Nanobody design against a PqqD family protein from Leifsonia shinshuensis

The starting design was a 120-residue nanobody (VHH) that had no well-defined position on its target, a PqqD family protein from Leifsonia shinshuensis. Nothing was tested at the bench: all structures and outcomes here are computed.

Target sequence, possibly a single domain of the protein: MVHRHARAVVSVETAAGRWAVADVTDFRQFVLTGTSGALWRSFDGHAPDGELVDRLLAAYPGHPASARAECRALIDELVTLRLLEPTHRPEQEQADDAGNGAAR

Starting nanobody: EVQLVESGGGLVQPGGSLRLSCTTSTSLSSFNRVGWYRQAPGKQRELVASISYFGVIYYADSMKGRFTISRDNARNTVFLEMNNLTTEDTAVYYCNAYKRSGDGSGTTYWGQGTQVTVSS

Structure prediction before any mutation:
């Protein structure tokens, strides 16, 4: 799965690994720190989630066995909060949308 | 048994600052989310700020960037730093923690509350 920052969300890094994040449509405000802050920049719509998690965990070789599952749960939390969204374009969905939707 | 103990409330003049603390009897990392609620006289209890296990922090709109939540896992303590206080911030402030059970349900824990009074 590949994710990007949700379209309605703006963010600014206020310190290393700390992000101020806001949804500009409903005024929800968040701060991402810890694991969420460490990963936030990496969600660029290109890198698979598994690759991002692998890189994070490689930087912490003493991490617990549960760390990968915890990172997955974090990504799911950010999606549930609508701070992340999956990329629009698995190849099949893109083709279907382009054929059905004018100008897509 | 899970216990949450708040401290740091008191009387302060408008424009002043306070720092609230909440110490948990179990490891702070055992909770999915911890945070602060407040209840003013005659009003419903409202969320002020919370922080998840993964470091996702939420602030209620009414805080206007004046409050900061943080945690110290080594001391099992959650903090709320409150700045530029107004009389509208007068309330009992409650520490809150949420822990998900293995069966998908969750348990919510509350502290006893600490009074914050902003008065000239």
């Amino acid at each position: 799965m590949v994710h990007r920052h949700a379209r309605a969300v703006v963010s600014v890094e206020t310190a290393a690994g700390r992000w101020a994040v806001a949804d500009v449509t409903d005024f929800r405000q968040f701060v991402l720190t810890g694991t969420s802050g460490a990963l936030w920049r990496s969600f660029d719509g290109h890198a698979p989630d598994g690759e991002l998690v692998d890189r994070l965990l490689a930087a912490y070789p003493g991490h617990p066995a549960s760390a990968r599952a915890e990172c997955r749960a974090l990504i799911d939390e950010l999606v549930t909060l609508r701070l992340l969204e999956p990329t629009h374009r698995p190849e099949q969905e893109q083709a279907d949308d382009a054929g059905n939707g004018a100008a897509r | 048994e899970v216990q949450l103990v708040e401290s740091g409330g008191g009387l302060v003049q408008p424009g002043g600052s306070l720092r609230l603390s909440c110490t948990t009897s179990t490891s702070l990392s055992s909770f999915n989310r911890v945070g602060w609620y407040r209840q003013a006289p005659g009003k419903q209890r409202e969320l002020v700020a919370s922080i998840s296990y993964f470091g996702v922090i939420y602030y209620a709109d009414s805080m206007k960037g004046r409050f900061t939540i943080s945690r110290d896992n080594a001391r099992n303590t959650v903090f709320l730093e409150m700045n530029n206080l107004t009389t509208e911030d007068t309330a009992v402030y409650y520490c809150n923690a949420y822990k998900r059970s293995g069966d998908g349900s969750g348990t919510t824990y509350w502290g006893q509350g600490t009074q914050v009074t902003v008065s000239s």

Residues are numbered sequentially along each chain, not by an antibody scheme. Each round altered the running best and was compared with it.

Round 1 made the change I57F in CDR2, where the nanobody's Ile57 had no reliable contacts. The variant ranked worse. With the larger, aromatic side chain the nanobody still had no settled position, so the structure offered no explanation.

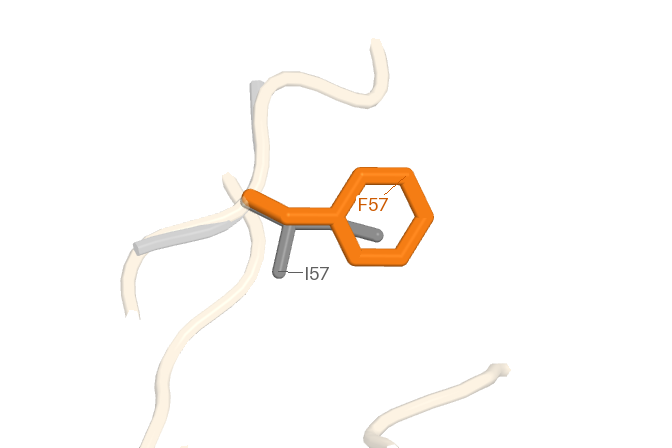
I57F, with the old binder laid onto the new pose and no target residue near enough to draw; close-ups show the old side chain in gray, the new one in orange and target residues in blue. Only one of the repeated predictions is pictured each time, with dashes for its possible hydrogen bonds; the text counts only contacts that most of the models share.

Round 2 tried F54R, exchanging a CDR2 ring with no known partner for a positive charge. Computed binding went down. The placement stayed uncertain, and no contact could be assigned to Arg54.

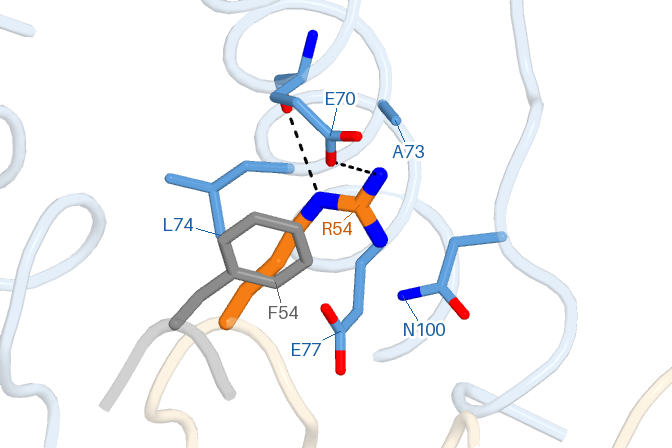
F54R, with target residues Glu70, Ala73, Leu74, Glu77 and Asn100.

In round 3, Y58N replaced another CDR2 aromatic, also without established contacts, with a small amide. This was predicted to be harmful, and the nanobody again lacked a dependable pose.

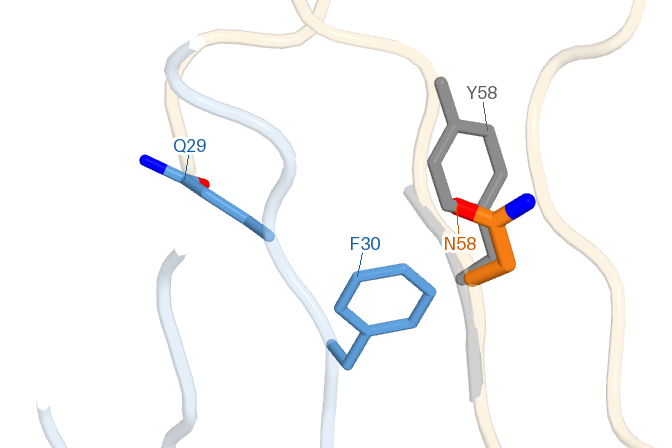
Y58N, with the target's Gln29 and Phe30.

Round 4 put a longer, more flexible side chain into CDR2 with V56M. What Val56 touched was unknown. The design was predicted to bind worse, and its placement was too doubtful to show why.

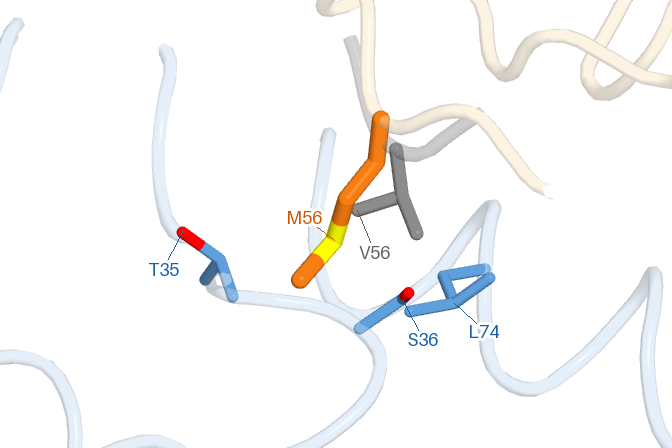
V56M, with the old binder laid onto the new pose and the target's Thr35, Ser36 and Leu74.

Round 5 returned to the still unplaced Tyr58 with Y58D. It ranked worse. Like the amide before it, the acid left the binding mode unresolved.

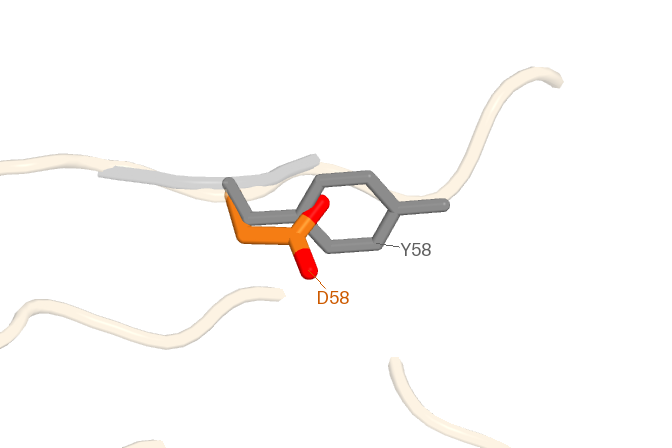
Y58D, with the old binder laid onto the new pose and no target residue within drawing range.

Round 6 combined F54I/G55S at adjacent CDR2 positions, neither with a defined partner. Computed binding fell. No trustworthy pose emerged, and the effects of the two changes could not be separated.

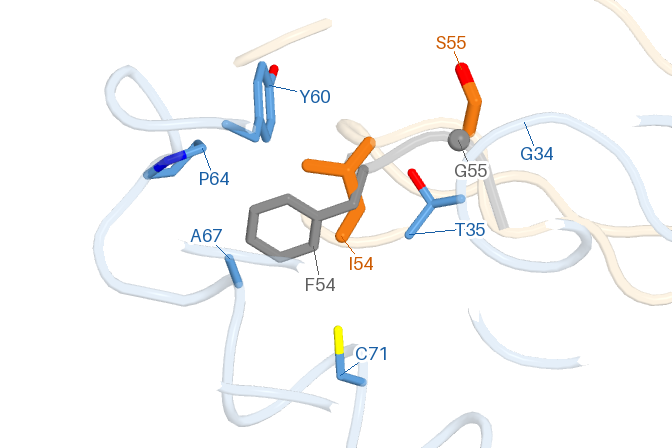
F54I/G55S, with the old binder laid onto the new pose and the target's Gly34, Thr35, Tyr60, Pro64, Ala67 and Cys71.

Round 7 replaced two CDR2 tyrosines, neither with assignable contacts, through Y53K/Y59L. The pair was predicted to bind far better and became the running best. The nanobody now had a definite position. Leu59 formed a backbone-to-backbone hydrogen bond with the target's Gln29, and Ile57 did the same with the target's Val31, suggesting that CDR2 ran alongside a target strand as in a β-sheet. Lys53 had no consistent contact. Neither change was tried alone, so the credit belonged to the pair.

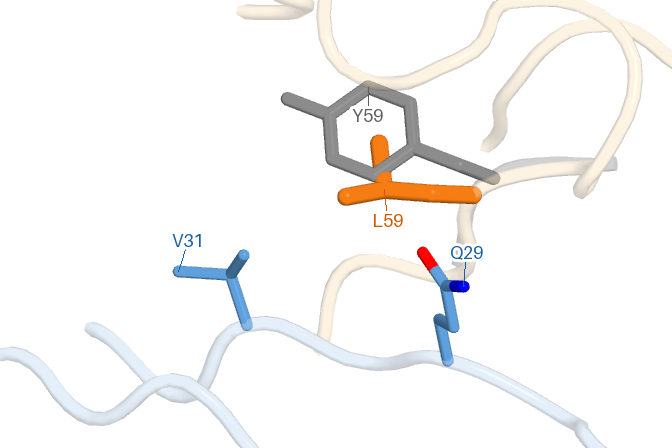
Y59L, with the target's Gln29 and Val31.

Round 8 enlarged a ring with Y58W. The nanobody's Tyr58 had rested against Arg28 and Phe30 of the target strand. The variant ranked worse. Trp58 kept Phe30 and reached the target's Leu81 but left Arg28, while the nanobody's Lys64 met the target's Gln29. The bulkier ring probably suited the surface between Arg28 and Phe30 less well.

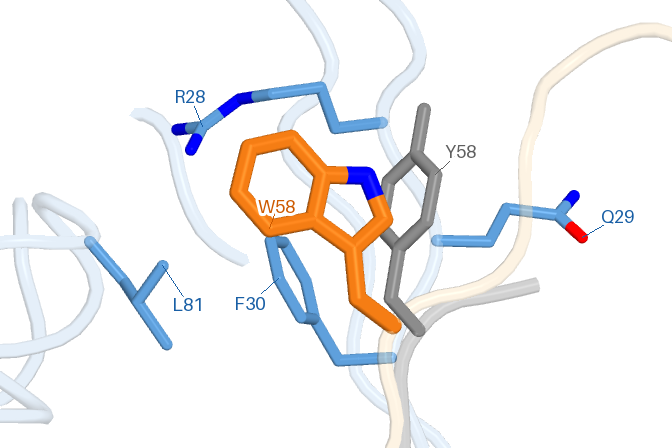
Y58W, with target residues Arg28, Gln29, Phe30 and Leu81.

Round 9 tested S52N/I57F. In CDR2, Ser52 had hydrogen-bonded to Glu77 on a target helix, and Ile57 had both paired with the backbone of the target's Val31 and packed against that residue. Computed binding dropped sharply, and the defined pose was lost. Either of the larger side chains could have crowded the interface.

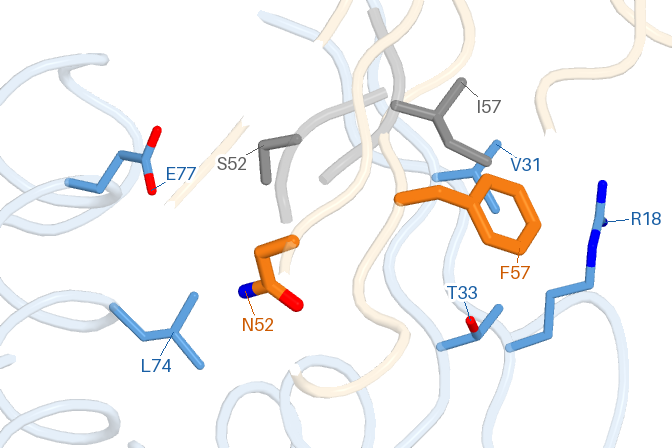
S52N/I57F, with the target's Arg18, Val31, Thr33, Leu74 and Glu77.

Round 10 introduced G55E. The nanobody's Gly55 had used its backbone to hydrogen-bond with both the backbone and the side chain of Thr33, in a target loop. The design ranked far better and was carried forward. Glu55 kept the backbone pairing, added side-chain packing and a hydrogen bond with Thr33, and bonded through its backbone to the target's Ser36. The neighboring Val56 shifted from the target's Leu32 to Leu78. The likely benefit was a side chain that could lie against the loop, covering surface that glycine could not.

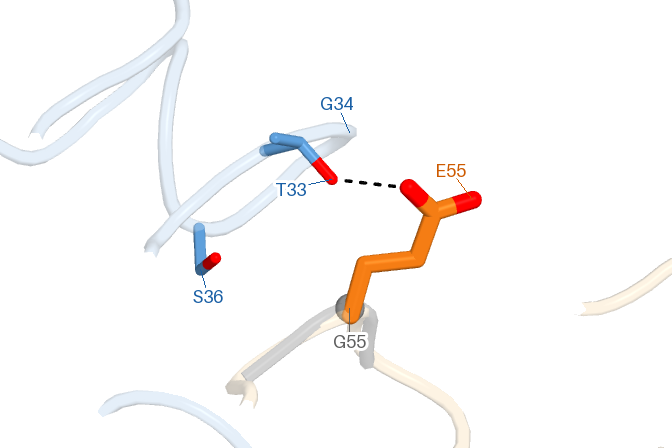
G55E, with the target's Thr33, Gly34 and Ser36.

Round 11, I57G, removed the nanobody side chain that lay against the target's Val31. This was predicted to be very harmful. The backbone hydrogen bond survived but the packing did not, which suggested that strand pairing needed hydrophobic support here.

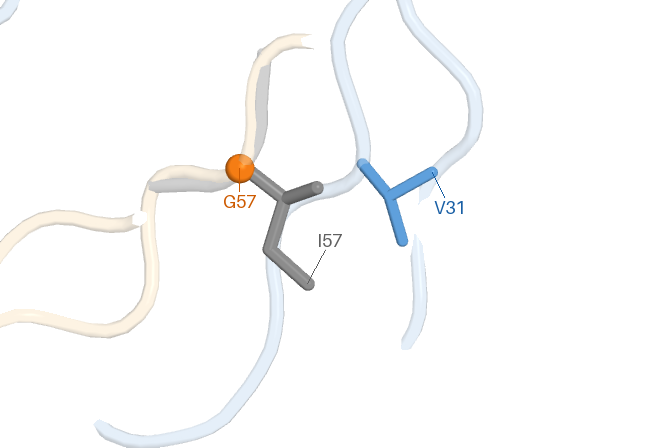
I57G, with the target's Val31.

Round 12 made F54L/L59Y. Phe54 had lain on the target's helical Glu70, Ala73 and Leu74, with its backbone bonded to Ser36, while Leu59 had paired with the target's Gln29. The variant was predicted to bind worse. Leu54 lost Ala73, although it gained Thr35 and a backbone pairing with Ser36. The restored Tyr59 kept Gln29 and touched Val31, and Glu55 lost its side-chain hydrogen bond to Thr33. Leucine may have covered the helix less well than a ring, but the tyrosine could equally have been responsible.

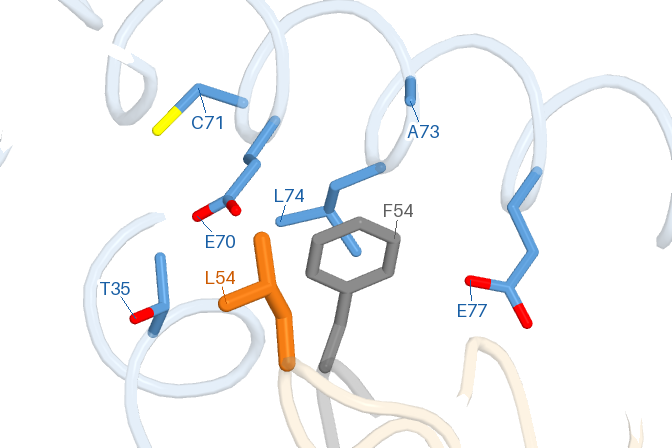
F54L, with target residues Thr35, Glu70, Cys71, Ala73, Leu74 and Glu77.

In round 13, I57V trimmed a single carbon from the nanobody residue that paired with and packed against the target's Val31. Computed binding went down steeply. Val57 retained both interactions, though Glu55 lost its backbone bond to the target's Ser36. The contacts hardly explained so large an effect. Together with the glycine result, it suggested that isoleucine's full length mattered.

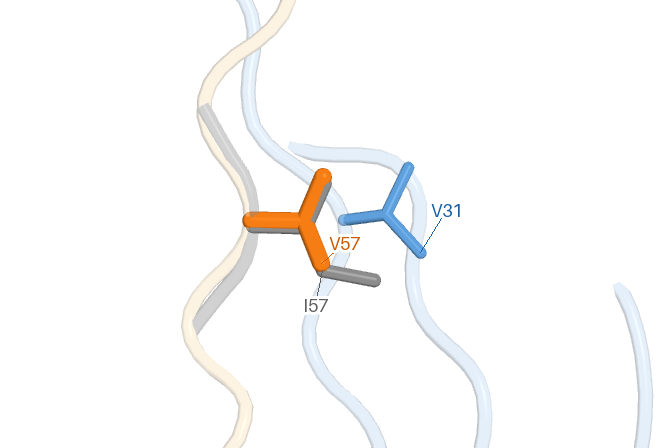
I57V, with the target's Val31.

Round 14 brought in V56T, which roughly preserves shape while adding a hydroxyl. The nanobody's Val56 had been touching the target's Glu77 and Leu78. The change was predicted to be helpful and joined the running best. Thr56 hydrogen-bonded to the target's Ser36 and Glu77 and packed against Leu32. Elsewhere, Lys53 formed a salt bridge with the target's Glu70 and Phe54 paired with the backbone of Ser36, while Glu55 gave up its side-chain hydrogen bond to Thr33. The hydroxyl probably satisfied polar groups that valine could only lie beside.

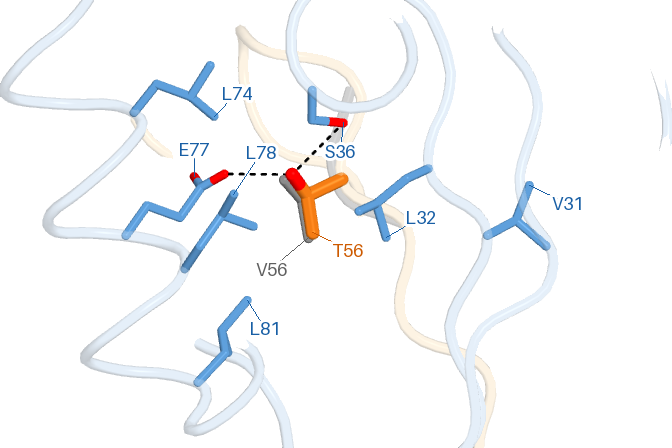
V56T, with the target's Val31, Leu32, Ser36, Leu74, Glu77, Leu78 and Leu81.

Round 15 tried E55G/G102D. Glu55 had been lying on the target's Thr33 and Gly34, with backbone bonds to Thr33 and Ser36, whereas the nanobody's Gly102, in CDR3, had no lasting contact. The pair ranked worse. Gly55 kept only backbone hydrogen bonds to Thr33, and Asp102 found no regular partner. The lost packing on the target loop was a plausible cause.

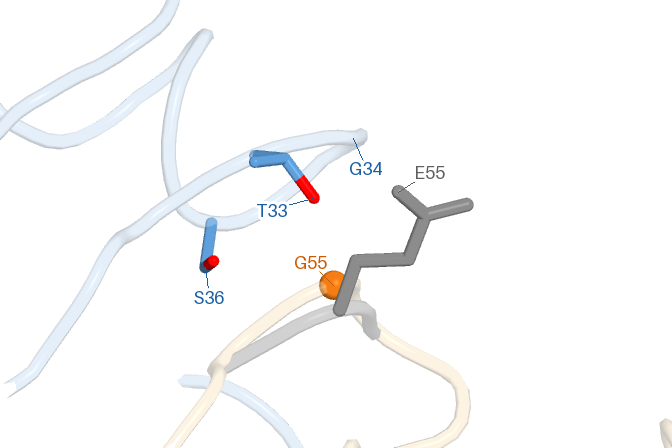
E55G from the paired change, with the target's Thr33, Gly34 and Ser36.

Round 16 made E55G alone, taking away the same side chain from the target's Thr33 and Gly34. It was predicted to bind far worse. Gly55 again bonded only to Thr33, supporting the value of glutamate's packing and the backbone bond to Ser36. The comparison implied that G102D had softened the loss in round 15, though no contact showed how.

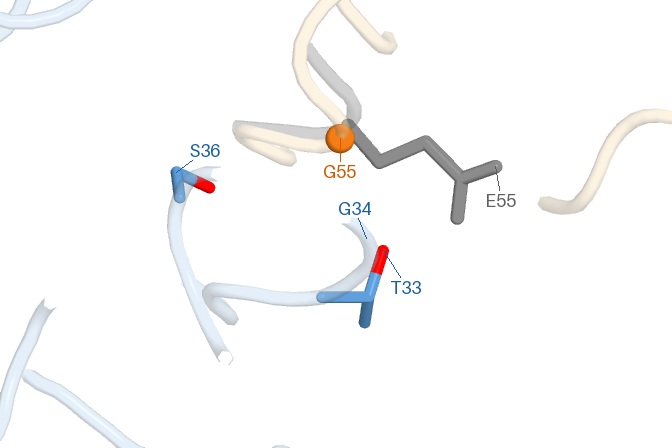
E55G alone, with the target's Thr33, Gly34 and Ser36.

Round 17 tested T56Y, where threonine had packed against the target's Leu32 and hydrogen-bonded to Ser36 and Glu77. The design ranked far worse and could no longer be placed reliably. Tyrosine also has a hydroxyl, but its ring was probably too large for a site that had held valine and threonine.

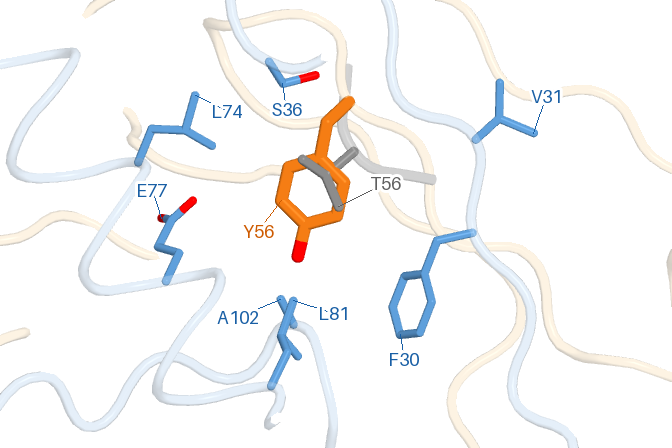
T56Y, with target residues Phe30, Val31, Ser36, Leu74, Glu77, Leu81 and Ala102.

Round 18 combined S52K/E55N. Ser52 had been bonded to the target's Glu77, and Glu55 had engaged Thr33, Gly34 and Ser36. Computed binding fell a long way, leaving no clear pose. Lysine's charge might complement Glu77, but its length may not have fitted, and the shorter asparagine may have covered less of the loop. Their separate effects remained unknown.

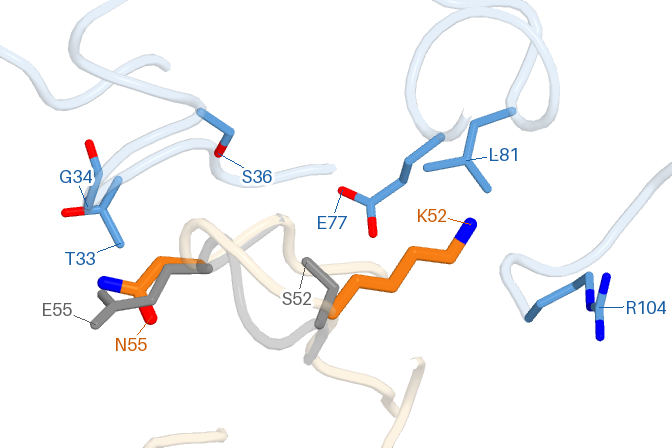
S52K/E55N, with the variant laid onto the earlier design's pose and the target's Thr33, Gly34, Ser36, Glu77, Leu81 and Arg104.

Round 19 added a methyl group with S52T, at the nanobody serine that hydrogen-bonded to the target's Glu77. This was predicted to be strongly harmful. Thr52 kept the bond and also packed against Glu77, and Glu55 regained its side-chain hydrogen bond to Thr33, so the contacts did not account for the drop. A tight site was one possibility, consistent with the losses seen when asparagine or lysine was included here.

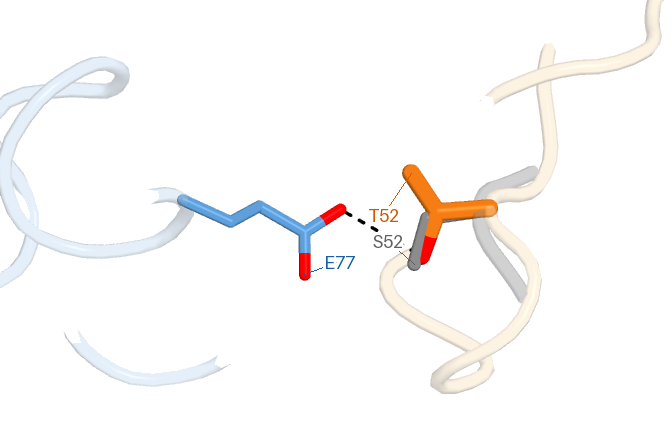
S52T, with the target's Glu77.

The best design overall came from round 14 and carried Y53K/G55E/V56T/Y59L. It ranked far better than the start and had a confidently predicted interface.

Final nanobody: EVQLVESGGGLVQPGGSLRLSCTTSTSLSSFNRVGWYRQAPGKQRELVASISKFETIYLADSMKGRFTISRDNARNTVFLEMNNLTTEDTAVYYCNAYKRSGDGSGTTYWGQGTQVTVSS

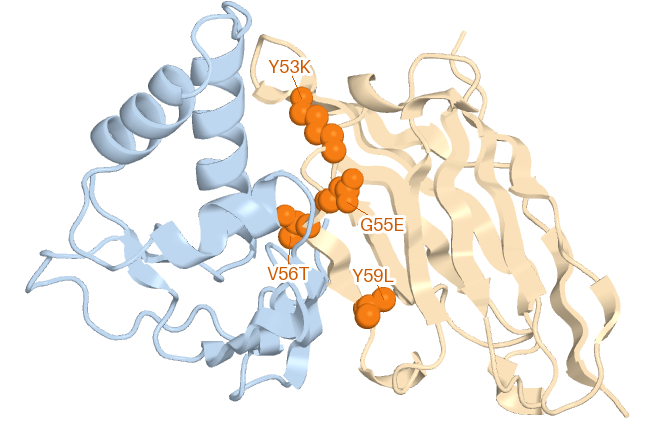
The whole final complex, with the target in pale blue, the nanobody in pale orange and the side chains that differ from the start as orange spheres.

Against this target, the predictions favored a CDR2 that paired its backbone with the target's strand and the residues following it: Leu59 with Gln29, Ile57 with Val31, Glu55 with Thr33, and Phe54 with Thr35 and Ser36. Along that stretch they preferred isoleucine at nanobody position 57 to pack on Val31, tyrosine at 58 to lie on Arg28 and Phe30, and glutamate at 55 to cover Thr33 and Gly34.

Toward the target's helices, they favored small hydroxyl-bearing residues, with the nanobody's Ser52 bonded to Glu77 and Thr56 to both Ser36 and Glu77. Phe54 supplied a ring over Glu70, Ala73 and Leu74, and Lys53 a positive charge for Glu70, although the evidence for Lys53, Phe54 and Leu59 in this pose came from paired changes. The nanobody's Arg33, in CDR1, also formed a salt bridge with Glu77 and, like Ser50, bonded to the backbone of the target's Arg104, but neither was varied.

The predictions disfavored anything larger than serine at nanobody position 52, glycine at 55, a bulky ring at 56, a shorter side chain at 57 and tryptophan at 58. Even a single carbon added at 52 or removed at 57 carried a large computed cost, despite each residue keeping its contacts.